# Nanobody substitutions at a partly acidic, partly hydrophobic site on a Thiaminase-2/PQQC domain-containing protein

The site posed a mixed chemical problem. Its helices exposed aliphatic and aromatic side chains among charged ones, next to a loop rich in glutamate, so a binder had to cover nonpolar surface without stranding charges away from water. The target was a Thiaminase-2/PQQC domain-containing protein from Mamiellales, possibly a single domain of it, and the binder was a 114-residue nanobody (VHH). All structures, and all verdicts on whether binding rose, fell or held, came from computation rather than measurement.

Target sequence: MTASGSFVHQMATGELPREKYLRYLSQDAYFLFHFNRAYAQALRLAADVDEQRVFHELIGGVLDELKLHSAACEKWGVDVDAVEVHAASRAYVEFLESLHGKSSLELVAGMIPCMRLYAYVGRYFLTRADAGVDGIPDPRTSPYAEWFEAYGGDEMESLACRLESLLPEEIEDERAVDNYVEAIRLERDFFAAHA

Starting nanobody: QVQLVESGGGLVQAEGSLRLSCLVSGDSLEFYILGWYRQAPGKQREFVARILGERFTKYADSVRGRFTISKDNSKKTLYLQMGSLQPEDTAVYYCRLESPSDYWGQGTQVTVSS

This is the structural model for those sequences.
Amino acid sequence: MTASGSFVHQMATGELPREKYLRYLSQDAYFLFHFNRAYAQALRLAADVDEQRVFHELIGGVLDELKLHSAACEKWGVDVDAVEVHAASRAYVEFLESLHGKSSLELVAGMIPCMRLYAYVGRYFLTRADAGVDGIPDPRTSPYAEWFEAYGGDEMESLACRLESLLPEEIEDERAVDNYVEAIRLERDFFAAHA
Amino acid sequence: QVQLVESGGGLVQAEGSLRLSCLVSGDSLEFYILGWYRQAPGKQREFVARILGERFTKYADSVRGRFTISKDNSKKTLYLQMGSLQPEDTAVYYCRLESPSDYWGQGTQVTVSS
Repeated sequence: MTASGSFVHQMATGELPREKYLRYLSQDAYFLFHFNRAYAQALRLAADVDEQRVFHELIGGVLDELKLHSAACEKWGVDVDAVEVHAASRAYVEFLESLHGKSSLELVAGMIPCMRLYAYVGRYFLTRADAGVDGIPDPRTSPYAEWFEAYGGDEMESLACRLESLLPEEIEDERAVDNYVEAIRLERDFFAAHA
Repeated sequence: QVQLVESGGGLVQAEGSLRLSCLVSGDSLEFYILGWYRQAPGKQREFVARILGERFTKYADSVRGRFTISKDNSKKTLYLQMGSLQPEDTAVYYCRLESPSDYWGQGTQVTVSS
């Protein structure tokens, strides 16, 4: 995910062509709409007010992401509603739609990989740039800096930790494990499609 | 391509301990789904343990409490710490990358004597 030549590495260096970034943003906006619907289902299934508050905050985070994506697309003249949905995005959305009607455990397990991956990637480049690690680009100098600042910040890390805390460290439910496994594959396919 | 190379197998007495290692060549291990499987003579390959990304694990019921899966991203190595070993744990143990792609190691023999 972070290796030289990868989608996110090209974003960090600024080498990623703007057309590819905008295509990614439009696909991500389409995805995030459905991701938020999955969080809304998780909110409906919440066992108590504390869990409701967690999903409320997570939904808010997605809405903030959508606002950033909309602003970026508007700035560069891209209509997210007119974009052709890529097969990788469709596969991921179909996975998210499949989570409706499943248990809270299955739902959360299927959603964690997205949150954790974005938080990890954002922090990976920001922290190594702060430490002065040779050969690691400083994403703050990239035209895509706000992407890294949004995902690599303490707020995103906090939200990822909050979501992860809803599952025990040992996951006994095989269906929840299967959802986690599938989501990891879908994340890799999603980013690979735009590299 | 990803290649998986197991090591650390051998002969151990019942109630003993053994630590298996699996060196993963290729990209970094972050967010990989990695696991251990085993195959006793004349039996089907069966699941032992899985680590999901950075935080989550799953164990087969037969090994829960006795085995611990872990990894070291800097050394690109997956581990299986096996304790309280019994003759029934005798098998060839395989390392597996399960997601995002599916790769298997060559296996390492563990033999537990009574």

Numbering is sequential along each chain and follows no antibody scheme. Every substitution was made in the binder, on the best design so far.

## Step 1: Glu30Phe/Tyr59Ser

Glu30 in CDR1 lay against target Tyr120, and Tyr59 in CDR2 against target Glu170. The variant's predicted hold was neither firmer nor looser, and the starting design was retained. Phe30 still met Tyr120 and gained a backbone hydrogen bond to target Arg188, while Ser59 hydrogen-bonded to Glu170. Binder Phe31 shifted away from Tyr120, so gains and losses may have cancelled.

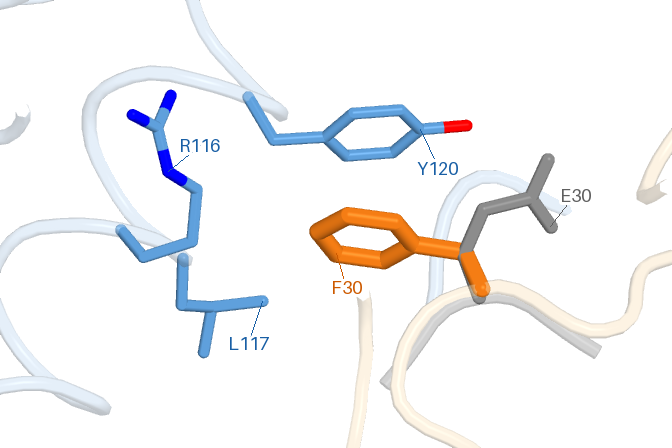
Glu30Phe near target Arg116, Leu117 and Tyr120, with the old side chain gray, the new one orange and target residues blue. These views use one predicted model apiece and draw its polar contacts as dashes; the discussion ignores those that don't recur across predictions.

## Step 2: Phe31Ile/Ser99Gly

Phe31 in CDR1 covered target Arg116, Leu117 and Tyr120. Ser99 in CDR3 touched target Val181 and Ile184 and hydrogen-bonded to the Val181 backbone. Affinity was expected to stay put, and the pair was not adopted. Ile31 kept only Tyr120, and Gly99 merely grazed target Arg188. A new hydrogen bond from binder Ser28 to Tyr120 may have offset these losses.

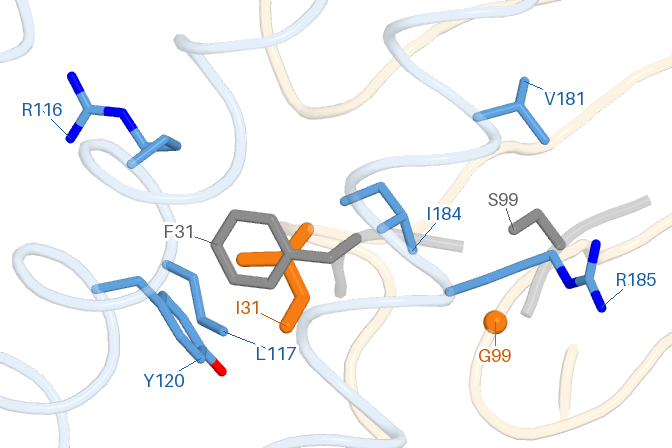
Phe31Ile/Ser99Gly with target Arg116, Leu117, Tyr120, Val181, Ile184 and Arg185.

## Step 3: Arg55Pro/Phe56His

In CDR2, Arg55 formed a salt bridge with target Glu164, and Phe56 sat among target Ile112, Glu164, Leu167, Pro168, Glu169, Ile171 and Tyr180. The substitutions loosened the modelled grip. Pro55 rested against Glu169, with no salt bridge. His56 hydrogen-bonded to the target backbone but lost Ile112 and Tyr180, suggesting that a polar ring suited this largely hydrophobic pocket less well.

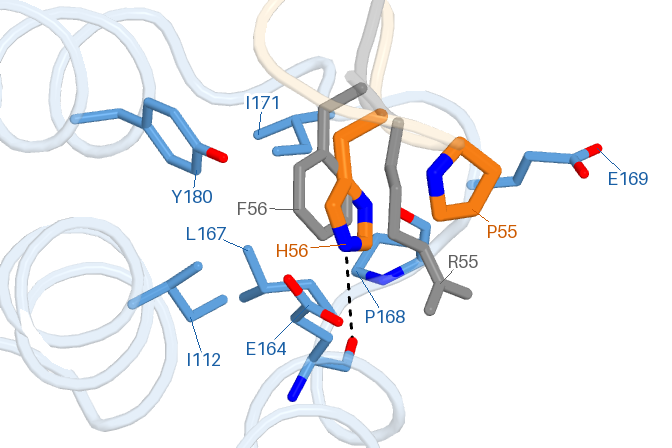
Arg55Pro/Phe56His with target Ile112, Glu164, Leu167, Ile171 and Tyr180.

## Step 4: Arg55Lys/Phe56Leu

The same arginine, paired with target Glu164, and the same pocket-filling phenylalanine were replaced. Against the best design so far, the predicted hold was far looser. Lys55 kept the positive charge but not the salt bridge, and Leu56 reached only target Leu167 and Ile171. Charge and hydrophobicity were apparently insufficient without the original shapes.

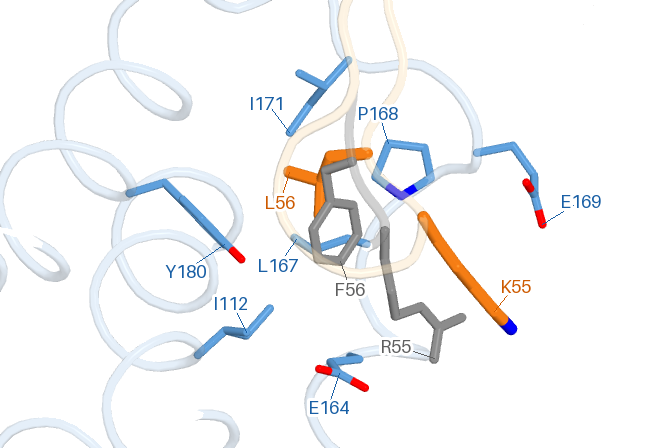
Arg55Lys/Phe56Leu with target Glu164, Leu167, Pro168, Glu169 and Ile171.

## Step 5: Arg50Asn/Pro100Ile

Arg50 in CDR2 formed a salt bridge with target Glu174 and touched Val177, while Pro100 in CDR3 lay against target Ile184 and Arg188. Affinity was predicted to drop sharply. Asn50 had no stable partner, Ile100 kept only Arg188, and binder Lys58 and Ser99 lost polar contacts. Removing proline's rigid ring may have unsettled CDR3, although neither substitution was tested alone.

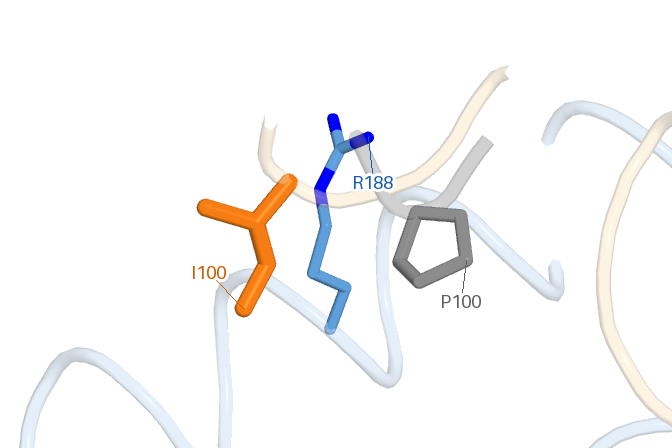
Pro100Ile beside target Arg188, with the old binder superimposed on the new pose.

## Step 6: Glu30Met/Pro100Ala

Glu30 contacted target Tyr120, and Pro100 spanned target Ile184 and Arg188. Replacing them weakened the computed grip. Met30 extended to target Arg116 and Leu117, but Ala100 only brushed Arg188. The loss of proline's fit plausibly outweighed the added CDR1 contacts.

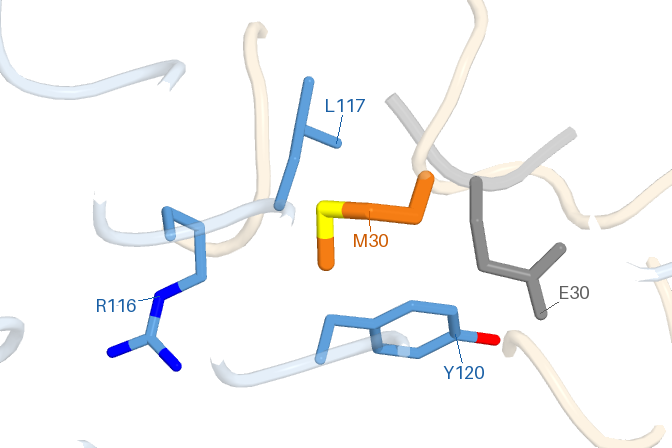
Glu30Met with target Arg116, Leu117 and Tyr120.

## Step 7: Arg55Tyr/Glu98Asp

Arg55 paired with target Glu164, whereas Glu98 in CDR3 hardly reached target Arg185. The variant's modelled hold was much looser. Tyr55 still lay against Glu164 but could not complement its charge, and Asp98 had no lasting contact. Since Phe56 was unchanged, the result suggested that the salt bridge mattered in its own right, though Asp98 may have contributed.

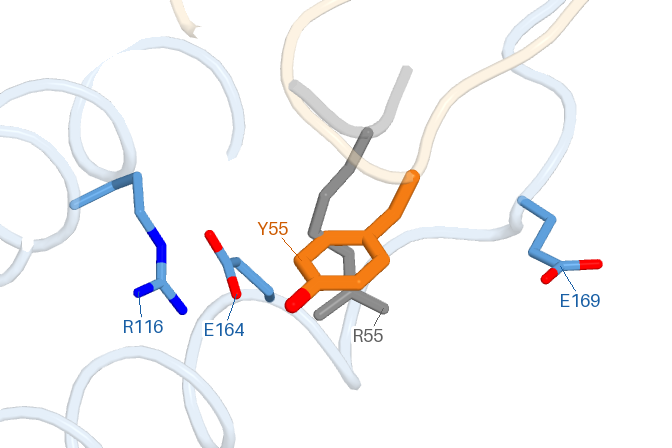
Arg55Tyr with target Arg116, Glu164 and Glu169.

## Step 8: Leu52Ile/Tyr59Gly

Leu52 in CDR2 rested on target Val177 and Tyr180, and Tyr59 on target Glu170. A large decrease in affinity was predicted. Ile52 kept both partners, but binder Ile33 lost Tyr180, and Gly59 scarcely met Glu170. Altered branching at position 52 or glycine's flexibility at 59 could have disturbed the surrounding fit.

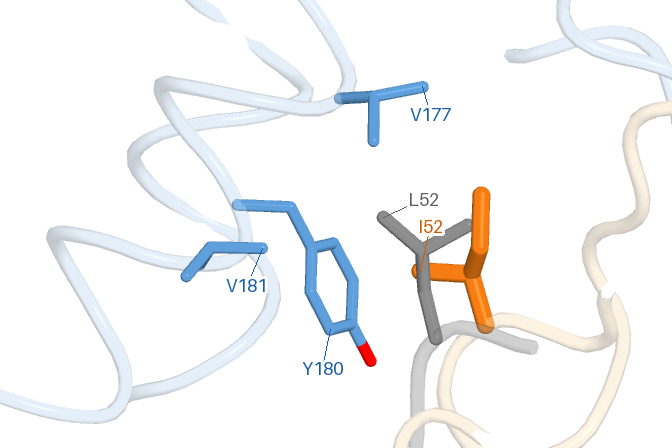
Leu52Ile with target Val177, Tyr180 and Val181.

## Step 9: Arg55Ser/Phe56His

These substitutions removed the arginine bridging to target Glu164 and the phenyl ring beside target Leu167 and Ile171. The predicted grip slackened. Ser55 made only glancing contacts, and His56 hydrogen-bonded to the Glu164 backbone while again missing target Ile112 and Tyr180. As in step 3, polar bonding did not appear to compensate.

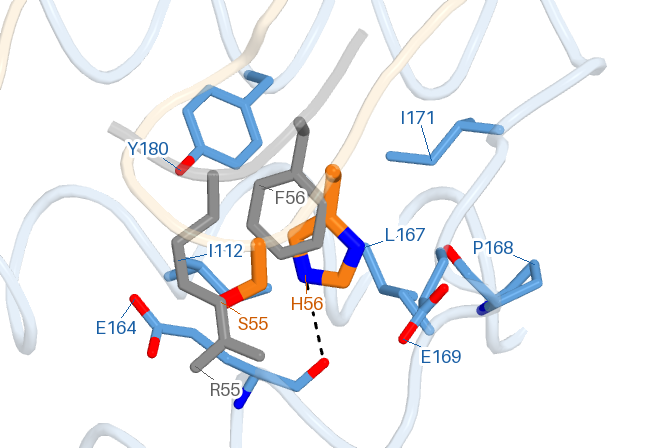
Arg55Ser/Phe56His with target Ile112, Glu164, Leu167, Ile171 and Tyr180.

## Step 10: Asp27Tyr/Tyr59Trp

Asp27 in CDR1 grazed target Ala3, and Tyr59 leaned on target Glu170. Relative to the best design so far, the computed hold was far weaker. Tyr27 found no stable partner, Trp59 hardly engaged Glu170, and binder Lys58 lost contact with target Glu172, Glu174 and Val177. The bulky indole may have displaced this part of CDR2.

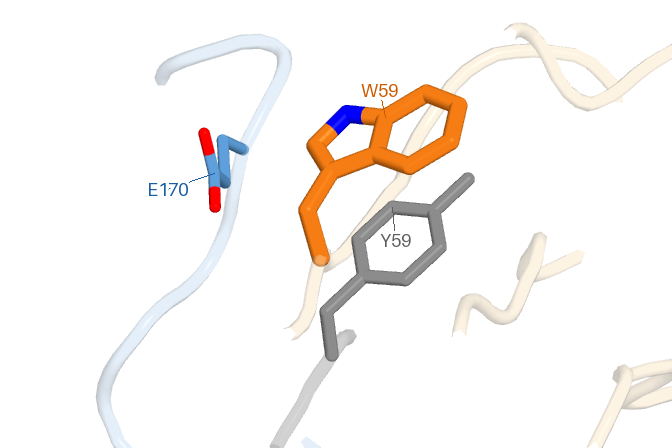
Tyr59Trp beside target Glu170.

## Step 11: Ser28Asp/Arg50Val

Ser28 in CDR1 had no stable target contact, while Arg50 bridged to target Glu174 and touched Val177. Affinity was predicted to increase, and the variant became the best design so far. Asp28 formed a salt bridge with target Arg128. Val50 only skimmed Val177, and both binder salt bridges to Glu174, from positions 50 and 58, disappeared. The new charge pair may explain the gain, and the Glu174 bridges were evidently dispensable in this combination.

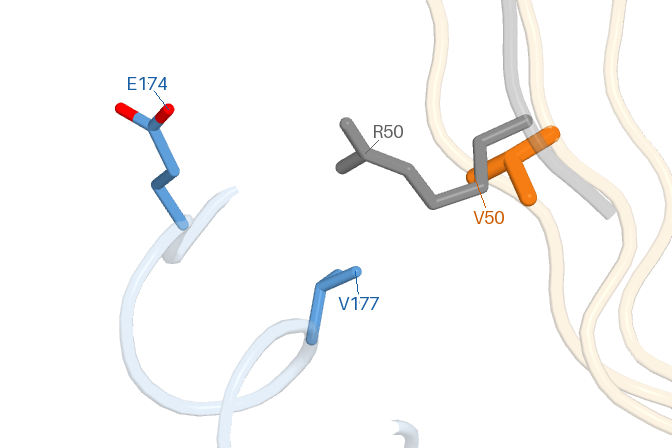
Arg50Val with target Glu174 and Val177.

## Step 12: Ile33Asp/Arg55Thr

Ile33 in CDR1 covered target Tyr180, Val181 and Ile184, and Arg55 still paired with target Glu164. The substitutions greatly loosened the predicted grip. The variant could not be placed reliably, so its contacts were unknown. A carboxylate would be costly to bury against that nonpolar patch, and threonine could not replace the salt bridge.

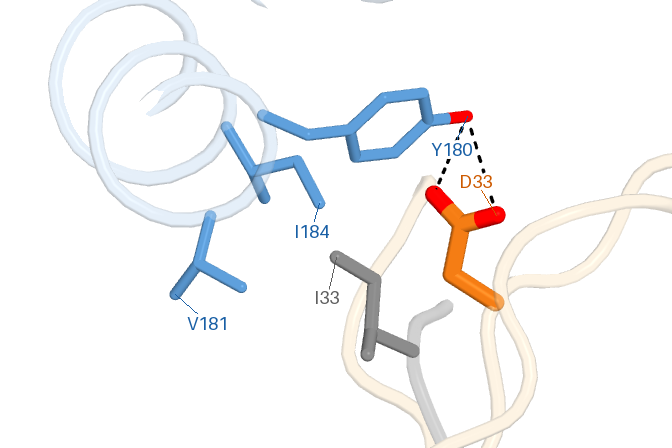
Ile33Asp with target Tyr180, Val181 and Ile184.

## Step 13: Phe56Pro/Lys58Thr

Phe56 filled its pocket, while Lys58 in CDR2 touched target Glu174 and Val177 and hydrogen-bonded to the Glu172 backbone. The variant's modelled hold was looser. Pro56 retained only target Leu167 and Ile171, and Thr58 kept Val177 and bonded to the Ile171 backbone. Binder Arg55 also lost target Glu164, suggesting that residue 56 helped to position its neighbour.

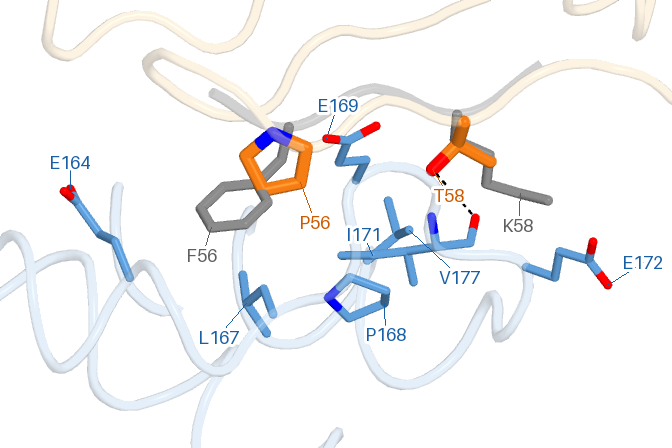
Phe56Pro/Lys58Thr with target Glu164, Leu167, Ile171, Glu172 and Val177.

## Step 14: Leu52Val/Glu98Arg

Leu52 contacted target Val177 and Tyr180, and Glu98 lightly touched target Val181 and Arg185. Affinity was expected to fall steeply. No dependable binding arrangement emerged, leaving the cause uncertain. Valine may have been too short to fill leucine's space, and Arg98 may have been repelled by Arg185.

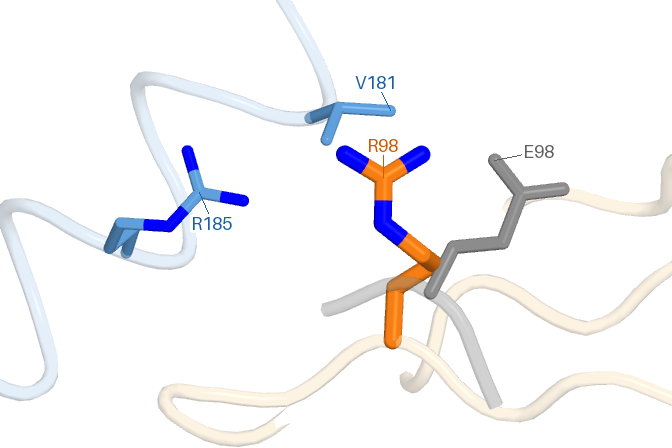
Glu98Arg near target Val181 and Arg185, with the variant superimposed on the earlier design's pose.

## Step 15: Phe31Tyr/Ser101Trp

Phe31 by now touched target Arg116, Leu117, Tyr120 and Ile184, and Ser101 in CDR3 hydrogen-bonded to target Arg188. The substitutions tightened the predicted grip and were carried forward. Tyr31 exchanged Arg116 for target Met1, and Trp101 lay against Arg188. An indole can interact favorably with arginine, which may have helped, but neither substitution was isolated. The gain came even though binder Arg96 approached the like-charged target Arg185.

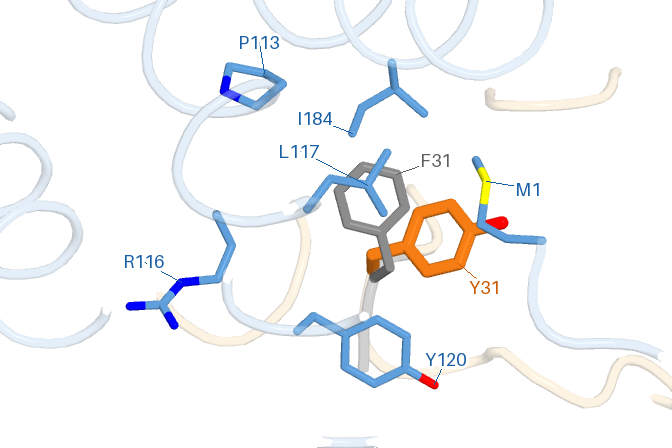
Phe31Tyr with target Met1, Arg116, Leu117, Tyr120 and Ile184.

## Step 16: Leu52Met/Pro100Val

Leu52 rested on target Val177 and Tyr180, while Pro100 touched target Ile184 and Arg188 and had a backbone hydrogen bond to the latter. Against the best design so far, the computed hold was far looser. Met52 kept leucine's partners, so its contacts explained little. Val100 lost Ile184 and nearly all contact with Arg188, again consistent with a need for proline's shape.

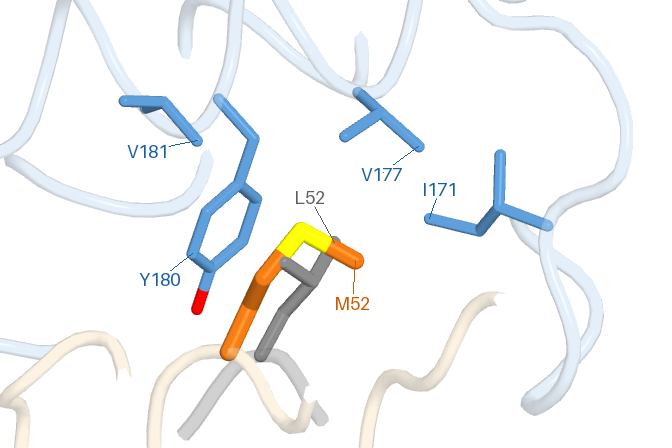
Leu52Met with target Ile171, Val177, Tyr180 and Val181.

## Step 17: Tyr31Ile/Ile33Val

Tyr31 contacted target Met1, Leu117, Tyr120 and Ile184, and Ile33 contacted target Tyr180, Val181 and Ile184. Affinity was predicted to rise, and both substitutions were adopted. Ile31 kept Leu117 and Tyr120, and Val33 kept Tyr180 and Val181. These reduced contacts did not explain the gain, although smaller side chains may have let the surrounding loops settle better.

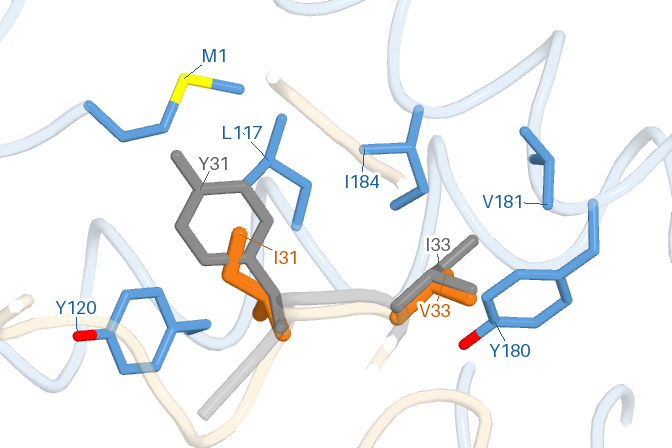
Tyr31Ile/Ile33Val with target Met1, Leu117, Tyr120, Tyr180, Val181 and Ile184.

## Final design

The step 17 variant was the best overall, differing from the start by Ser28Asp/Phe31Ile/Ile33Val/Arg50Val/Ser101Trp. It was predicted to bind far better than the starting nanobody, with a confidently modelled interface.

Final nanobody: QVQLVESGGGLVQAEGSLRLSCLVSGDDLEIYVLGWYRQAPGKQREFVAVILGERFTKYADSVRGRFTISKDNSKKTLYLQMGSLQPEDTAVYYCRLESPWDYWGQGTQVTVSS

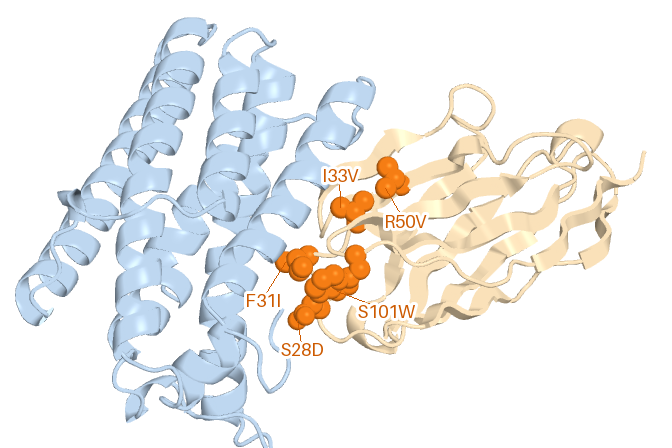
The final complex, with the target pale blue, the binder pale orange and the side chains that differ from the start shown as orange spheres.

## What the predictions favored at this site

Because substitutions came in pairs, these preferences are inferences. CDR2 appeared to anchor the interface. The predictions favored binder Phe56 in the pocket lined by target Ile112, Leu167, Ile171 and Tyr180, Arg55 opposite target Glu164, and Leu52 against target Val177 and Tyr180. Every variant altering one of these fared worse, even with conservative replacements. Between these side-chain contacts and the acidic loop, binder Thr57 retained backbone hydrogen bonds to target Glu169 and Ile171.

In CDR1, the predictions favored modest aliphatic side chains, with Ile31 against target Leu117 and Tyr120 and Val33 against target Tyr180 and Val181. Asp28 was also favored, although in the final model it hydrogen-bonded to target Met1, Thr2 and Tyr120 instead of pairing with Arg128. In CDR3, they favored keeping Pro100 against target Ile184 and Arg188, with Trp101 alongside Arg188. Position 50 did not need its positive charge.

The predictions argued against replacing binder Leu52, Arg55, Phe56 or Pro100 and, more tentatively, against an acid at position 33, arginine at 98, and glycine or tryptophan at 59.